# Designing a nanobody against a Gemmatimonas DUF2796 protein

The target is a DUF2796 domain-containing protein from Gemmatimonas.

Target sequence: MQVPSAITLAGAISSRLAAICGTRSPLRCAPALLVAIALPVTASAQHVHGEARLIVGVEGRTGQAELRATGEDLFGFEHAARTAEERTKQTQIFTRLRTEGAKLLRFDPSLGCQVAAKNVRIDESGDHGEVVASYTINCRVAPQGKPLRFGISSAFPGIDRVSVQLVSDTAQTGATISRDRGQVVP

Starting nanobody (numbered sequentially, not by an antibody scheme): QVQLQESGGGLVQAGGSLRLSCATSTHTFPPLLMAWFRQAPGKEREFVAVLDNVIDSTDYANSVKNRFTISRDNAKNTVYLQMNSLKPEDTAVYYCAASLELLLDSSGSVFYNWGQGTQVTVSS

This is the structural model for those sequences.
């Protein structure tokens, strides 16, 4: 049974935990870069071992990104943690997803971009459980025309390749980034 | 899907203590958040306590701070609410909740799966 999010914790969680939980005040949302990111990969439900998916959208100086990867590719296993070592690994990986956005998505330093985790969720609707991390992008200078590089395989060694789809007000492009080599331009 | 089963509710005199338990069942991933809520008759369901199940960070409603403690066992399959110094106004149905989603900004809402609830009654 699904409970509507309007019954939420918005007023009950402290500002410290609200930053972790993401609710302290009314939903204000997200930049206007809504949803127009159409995933063209609707027909492919197959997991490719070692491959994560990244969607990036930017408009003006703001943007959003979503990184999707399986538990196997992130942790080395696809079950509930059974040992202290497995739990430590999961804690490590989730902490990186939550705090290291700017290391994962590396904009040119001159742009003054911040990449902050907005949401981390588990999606068990497909054949493999996936972790989905969402980010907000806020830059002092608009990133269009400048390269975006990646540190995803460096942070998560089990990810060999990232399928990147990028939409901006000036470009729509896709690339496969192998072990963080290469770039895409917004 | 997360399944939740609460236990440990009952009748207790004011000043007393109770410990609620919530058994969780998941197959692939643990919930990212565990929480307790309560609902008194005629009132909206209100937040009591939350545990970030990854980094073990906790938070509490002001009305229960320093009296209630949320915790979990080492195997991560049971979450507890230790309730001390109970007052008649703590009388409510207590719900365990779990989320496979963690919102990290202050503007969002968390989707929870809910247990059936357990009654706590504090008599004067």
């Amino acid at each position: 049974m699904q409970v509507p999010s309007a019954i939420t914790l918005a007023g009950a969680i402290s500002s410290r935990l609200a930053a972790i939980c993401g609710t302290r005040s009314p939903l204000r949302c997200a930049p206007a870069l809504l949803v127009a990111i159409a995933l063209p990969v609707t027909a492919s439900a197959q997991h490719v071992h070692g491959e994560a998916r990244l969607i990036v959208g930017v408009e003006g100086r703001t943007g959003q990104a979503e990184l999707r990867a399986t538990g196997e590719d992130l942790f080395g296993f696809e079950h509930a943690a059974r040992t202290a070592e497995e739990r430590t690994k999961q804690t490590q990986i989730f902490t990186r997803l939550r705090t290291e956005g700017a290391k994962l998505l590396r904009f040119d330093p001159s742009l003054g971009c911040q990449v902050a985790a907005k949401n981390v969720r588990i999606d068990e609707s497909g054949d493999h459980g996936e972790v989905v991390a969402s980010y907000t992008i806020n830059c002092r200078v608009a990133p269009q025309g400048k390269p975006l590089r990646f540190g995803i395989s460096s942070a998560f060694p089990g990810i060999d390749r990232v399928s990147v789809q990028l939409v901006s007000d000036t470009a729509q492009t896709g690339a496969t980034i192998s072990r963080d080599r290469g770039q895409v331009v917004p | 899907q997360v399944q939740l089963q609460e236990s440990g509710g009952g009748l207790v005199q004011a000043g007393g203590s109770l410990r609620l338990s919530c058994a969780t069942s998941t197959h692939t991933f643990p919930p990212l958040l565990m929480a307790w809520f309560r609902q008194a008759p005629g009132k909206e369901r209100e937040f009591v306590a939350v545990l970030d199940n990854v980094i073990d960070s906790t938070d509490y409603a002001n009305s229960v701070k320093n009296r209630f403690t949320i915790s979990r066992d080492n195997a991560k399959n049971t979450v507890y609410l230790q309730m001390n110094s109970l007052k008649p106004e703590d009388t409510a149905v207590y719900y365990c909740a779990a989320s496979l989603e963690l919102l990290l900004d202050s503007s969002g809402s968390v989707f929870y799966n809910w247990g059936q609830g357990t009654q706590v009654t504090v008599s004067s």

Every structure and binding effect here comes from computation, not measurement.

## Round 1

Could you check whether L100I with L102D, both in CDR3, gives the target a stronger predicted partner than the starting design?

Result: No, a far weaker one. The original leucines bond backbone to backbone with the target's Ile122 and Val120 and rest against its Ile122 and Arg98. The variant has no reliable pose, and either replacement could be responsible.

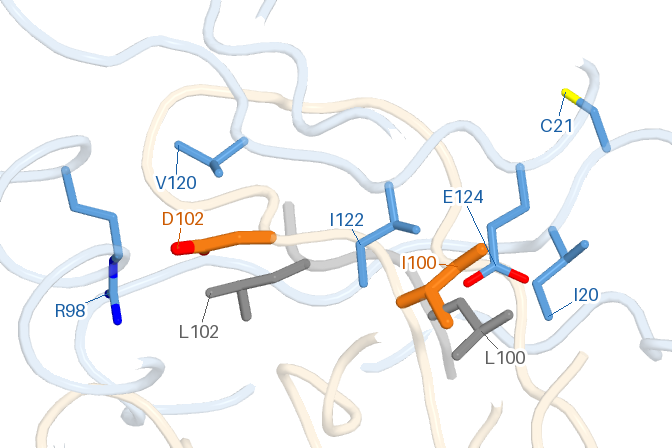
L102D and L100I near target Arg98, Val120 and Ile122, with old side chains gray, new ones orange and target residues blue. Each close-up shows one of several predicted models, with close polar atoms joined by dashes; the description keeps to bonds found in a majority of the models.

## Round 2

True or false: relative to the current lead, D59Q in CDR2 with S107E in CDR3 favors predicted binding.

Result: False; it disfavors binding. Asp59 grazes target Ile13 and Ser14, Ser107 grazes target Cys29, and neither successor holds a contact. The binder shifts, and its Val54 leaves target Thr91.

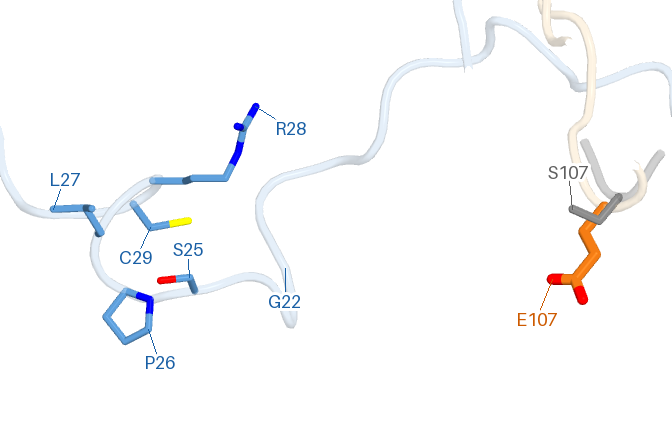
S107E near target Arg28 and Cys29.

## Round 3

If we introduce L33Y in CDR1 and V54D in CDR2, should we expect improvement?

Result: No, expect a steep decline, with no dependable pose. Leu33 has no lasting contact, but Val54 lies against target Thr91 and Phe94, a surface that probably suits a charge poorly.

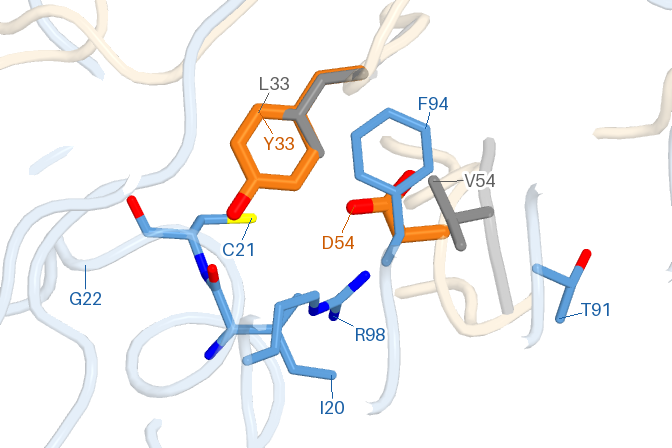
V54D and L33Y, overlaid on the earlier pose, near target Thr91 and Phe94.

## Round 4

Do L103D, L104A and S106D in CDR3 make a stronger predicted partner?

Result: No, a much weaker one that finds no convincing pose. Ser106 is free, Leu103 touches target Asn119, and Leu104 covers target Arg98, Ala117 and Lys118. Alanine may be too small to do the same.

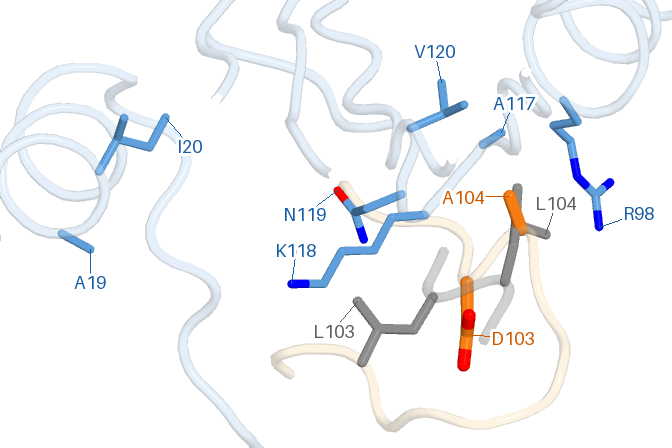
L104A and L103D near target Arg98, Lys118 and Asn119.

## Round 5

True or false: T28R with L32D, both in CDR1, favors predicted binding.

Result: False; it strongly disfavors binding, leaving the pose uncertain. Thr28 meets target Glu78 and Ala80, while Leu32 nestles against target Phe94, Val120 and Ile122. Burying aspartate among those hydrophobic residues is plausibly costly.

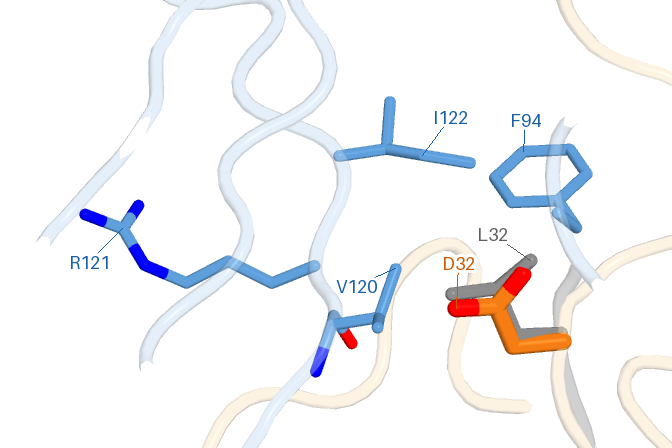
L32D, overlaid on the earlier pose, near target Phe94, Val120 and Ile122.

## Round 6

With L32V in CDR1 and Y112I in CDR3, should we expect improvement?

Result: No, expect a large decline and no trustworthy pose. Tyr112 has no stable contact in this lead. Valine keeps position 32 hydrophobic but shortens it, so leucine's reach may matter too.

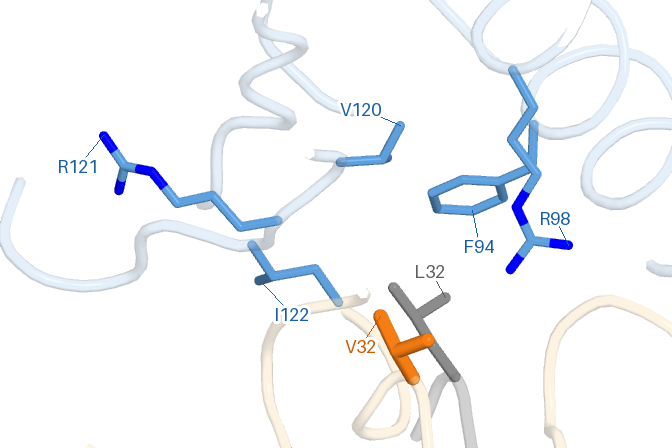
L32V near target Phe94, Val120 and Ile122.

## Round 7

Could you check whether L102Y with S106N, in CDR3, makes a stronger predicted partner?

Result: No, a roughly equivalent one. Tyr102 keeps the backbone bond to target Val120 but loses leucine's contact with target Arg98, and Asn106 stays free. The binder shifts, gaining CDR1 packing while its Asp52 loses a salt bridge to Arg98.

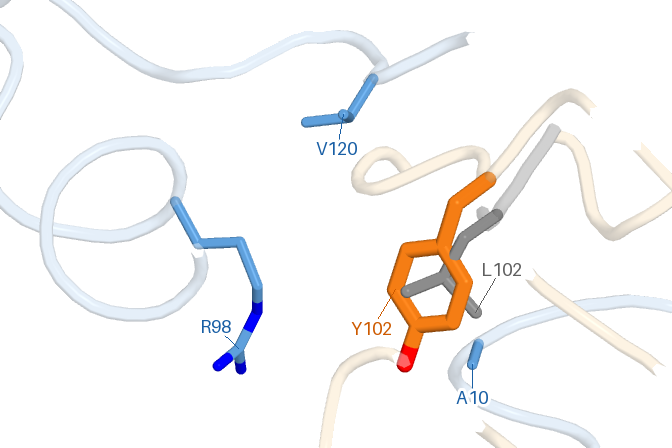
L102Y near target Arg98 and Val120, with the old binder overlaid on the new pose.

## Round 8

True or false: L103D with S106N, in CDR3, favors predicted binding.

Result: True, and both are carried into a new lead. The pose moves, and where Leu103 leans on target Asn119, Asp103 only brushes it and Lys118. Asn106 holds no contact. Attraction to the lysine might help, but the contacts do not explain the gain.

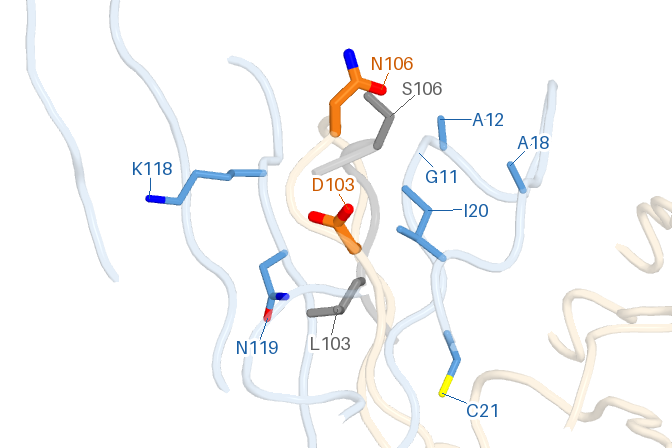
L103D and S106N near target Gly11, Lys118 and Asn119.

## Round 9

If we introduce S57D and D59N in CDR2 and L100F in CDR3, should we expect improvement?

Result: Yes, improvement is expected, and all three join the current lead. Position 57 stays free, while Asn59 trades a glancing contact with target Arg16 for a hydrogen bond to the target's Ala12 backbone. Phe100 keeps leucine's backbone bond and packing with target Ile122, and binder Phe29 now lies against target Glu124. No single replacement can claim the credit.

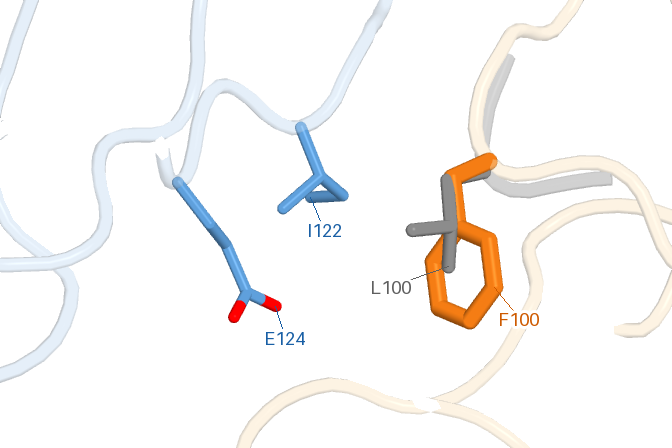
L100F near target Ile122 and Glu124.

## Round 10

Do L102Y, S107P and Y112R in CDR3 make a stronger predicted partner?

Result: No, a far weaker one. Tyr102 preserves leucine's contacts, but Pro107 loses a light touch on target Ala10, and Arg112 gives up tyrosine's packing against target Ala6. As the binder shifts, its Leu104 leaves target Arg98 and Ala117. Since round 7 tolerates Tyr102, suspicion falls on the other two.

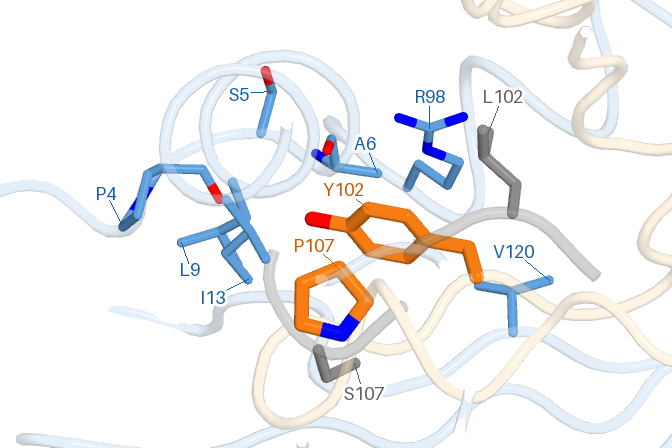
L102Y and S107P near target Leu9, Arg98 and Val120.

## Round 11

True or false: T28R in CDR1 with L102F in CDR3 favors predicted binding.

Result: False; binding is about unchanged. Thr28 only skims the target in this lead, whereas Arg28 lies against target His79 and forms a salt bridge with its Glu124. Phe102 retains target Arg98 and Val120 but drops a backbone bond to Asn119. Gain and loss may cancel.

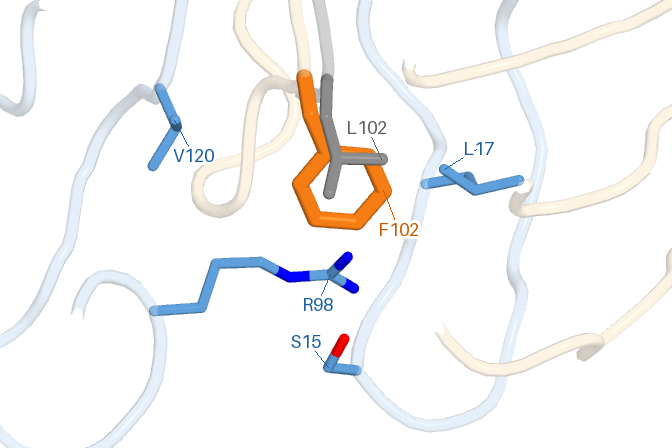
L102F near target Arg98 and Val120.

## Round 12

With L104D and V110M in CDR3, should we expect improvement?

Result: No, expect a sharp decline. Asp104 forms a salt bridge with target Arg98 but surrenders leucine's packing against Arg98, Ala117 and Lys118. Met110 settles on target Thr8, which valine only grazes. Apparently these additions cannot repay the lost nonpolar contact.

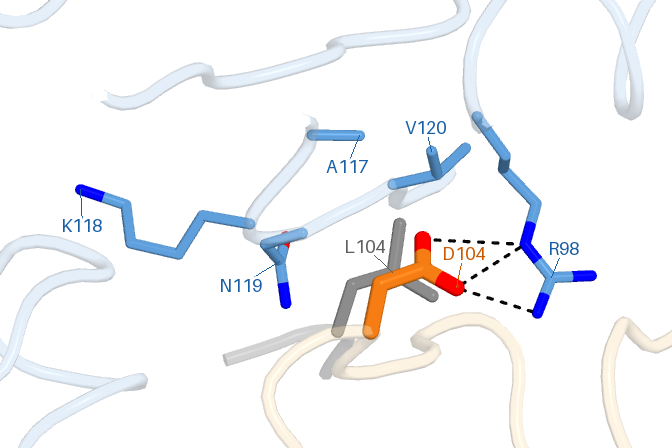
L104D near target Arg98, Ala117 and Lys118.

## Round 13

Could you check whether L104I with Y112R, in CDR3, makes a stronger predicted partner?

Result: No, a weaker one. Ile104 keeps all of leucine's contacts, while Arg112 again abandons target Ala6. The pose shifts, parting binder Phe37 from target Ile7 and binder Phe29 from target Glu124. Losing the tyrosine is the likelier cause.

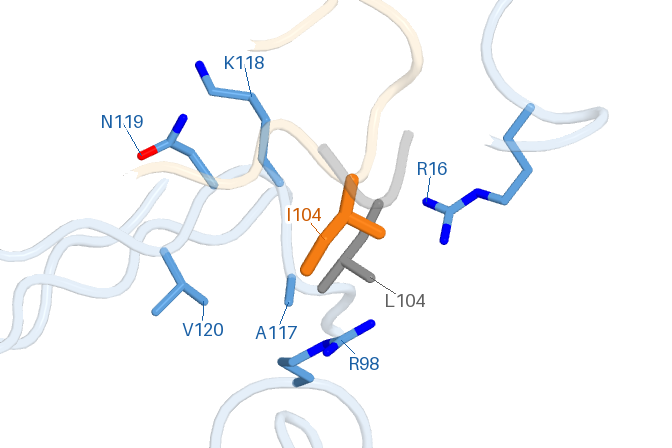
L104I near target Arg98, Ala117 and Lys118.

## Round 14

True or false: T26D in CDR1 with F100L in CDR3 favors predicted binding.

Result: False; it disfavors binding. Asp26 loses threonine's faint contact with target Ala80. Leu100 still holds target Ile122, but binder Phe29 leaves target Glu124, reversing a gain from round 9. The larger ring at 100 may help position CDR1.

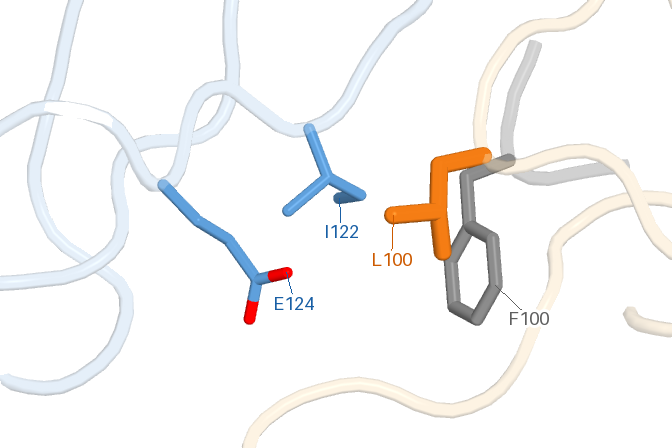
F100L near target Ile122 and Glu124.

## Round 15

If we introduce T26G in CDR1 and F111H in CDR3, should we expect improvement?

Result: No, expect a large decline. Gly26 holds no contact. Phe111 bonds backbone to backbone with target Ile7 and packs against its Leu9, whereas the more polar His111 merely brushes target Leu17 in a shifted pose. Binder Phe37 also loses Ile7, suggesting that this hydrophobic stretch comes loose.

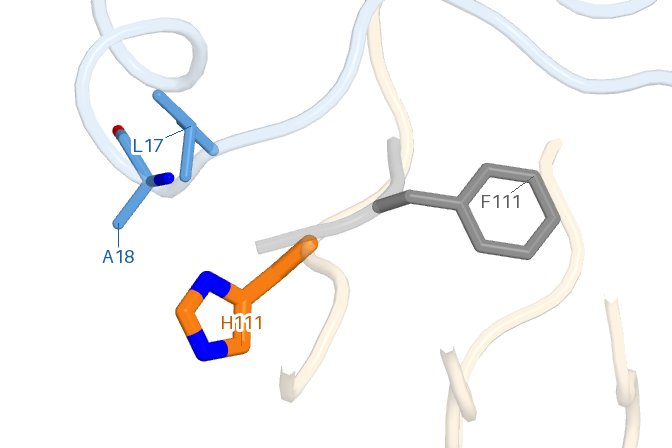
F111H near target Leu17 and Ala18, with the old binder overlaid on the new pose.

## Round 16

Do F29Q in CDR1 and D105F in CDR3 make a stronger predicted partner?

Result: No, a much weaker one, without a credible pose. Phe29 fills a largely nonpolar pocket lined by target Gly71, Phe75, Ile122, Glu124, Gly129 and Val131, where glutamine probably fits poorly. Replacing Asp105, which rests against target Lys118, may also contribute.

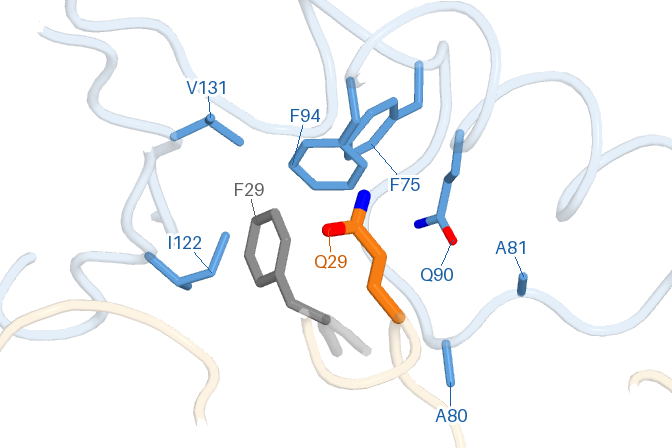
F29Q, overlaid on the earlier pose, near target Phe75, Ile122 and Val131.

## Round 17

True or false: T28R in CDR1 with S109G in CDR3 favors predicted binding.

Result: True, and both are kept. Arg28 replaces threonine's glancing contacts with a salt bridge to target Glu124, and Gly109 preserves serine's backbone bond to target Leu9. Binder Asn106 and Ser107 gain backbone bonds to target Gly11, and framework Phe47 reaches target Ala12. Glycine may let the loop settle, though neither replacement is tested alone.

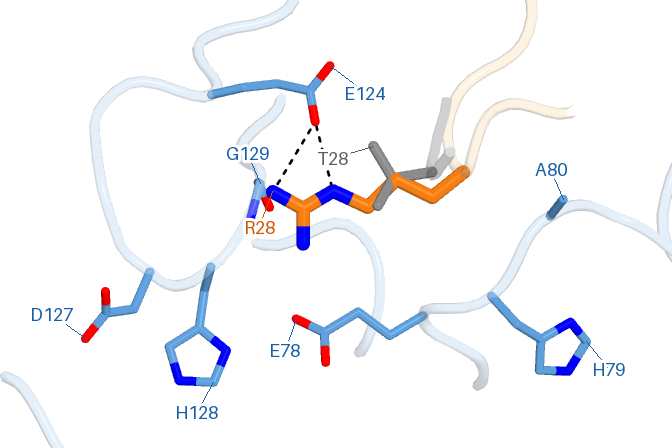
T28R near target His79 and Glu124.

## What this target wants

The best design carries T28R, S57D, D59N, L100F, L103D, S106N and S109G. It has a confidently modelled interface and is predicted to bind far better than the starting nanobody.

Final sequence: QVQLQESGGGLVQAGGSLRLSCATSTHRFPPLLMAWFRQAPGKEREFVAVLDNVIDDTNYANSVKNRFTISRDNAKNTVYLQMNSLKPEDTAVYYCAASFELDLDNSGGVFYNWGQGTQVTVSS

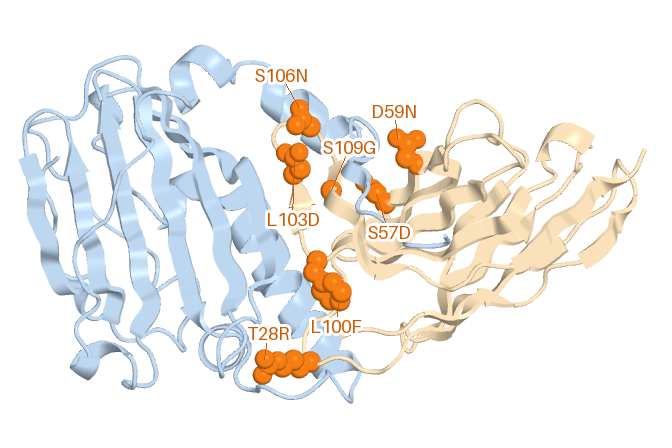
The final complex, with the target pale blue, the binder pale orange and changed side chains as orange spheres.

The predictions favor a CDR3 that pairs its backbone with two target segments: binder positions 100 to 105 along Lys118 to Ile122, and 106 to 111 along Ile7 to Ile13.

Hydrophobic binder side chains appear to anchor the interface: Phe29 in its pocket, Leu32 and Val54 on target Phe94, Phe100 on target Ile122, and Leu104 on target Ala117 and Lys118. Aromatic Phe111 and Tyr112 cover target Leu9 and Ala6, while position 102 seems to accept leucine or an aromatic ring.

Around these anchors, the favored design places binder Arg28 opposite target Glu124, Asp52 opposite target Arg98, and Asn59 against the target's Ala12 backbone, with aspartate at 103 and glycine at 109.

Most replacements are tested in combination, so individual effects remain inferences. Still, the predictions argue against shrinking the hydrophobic anchors or making them polar or charged, even when a salt bridge is on offer.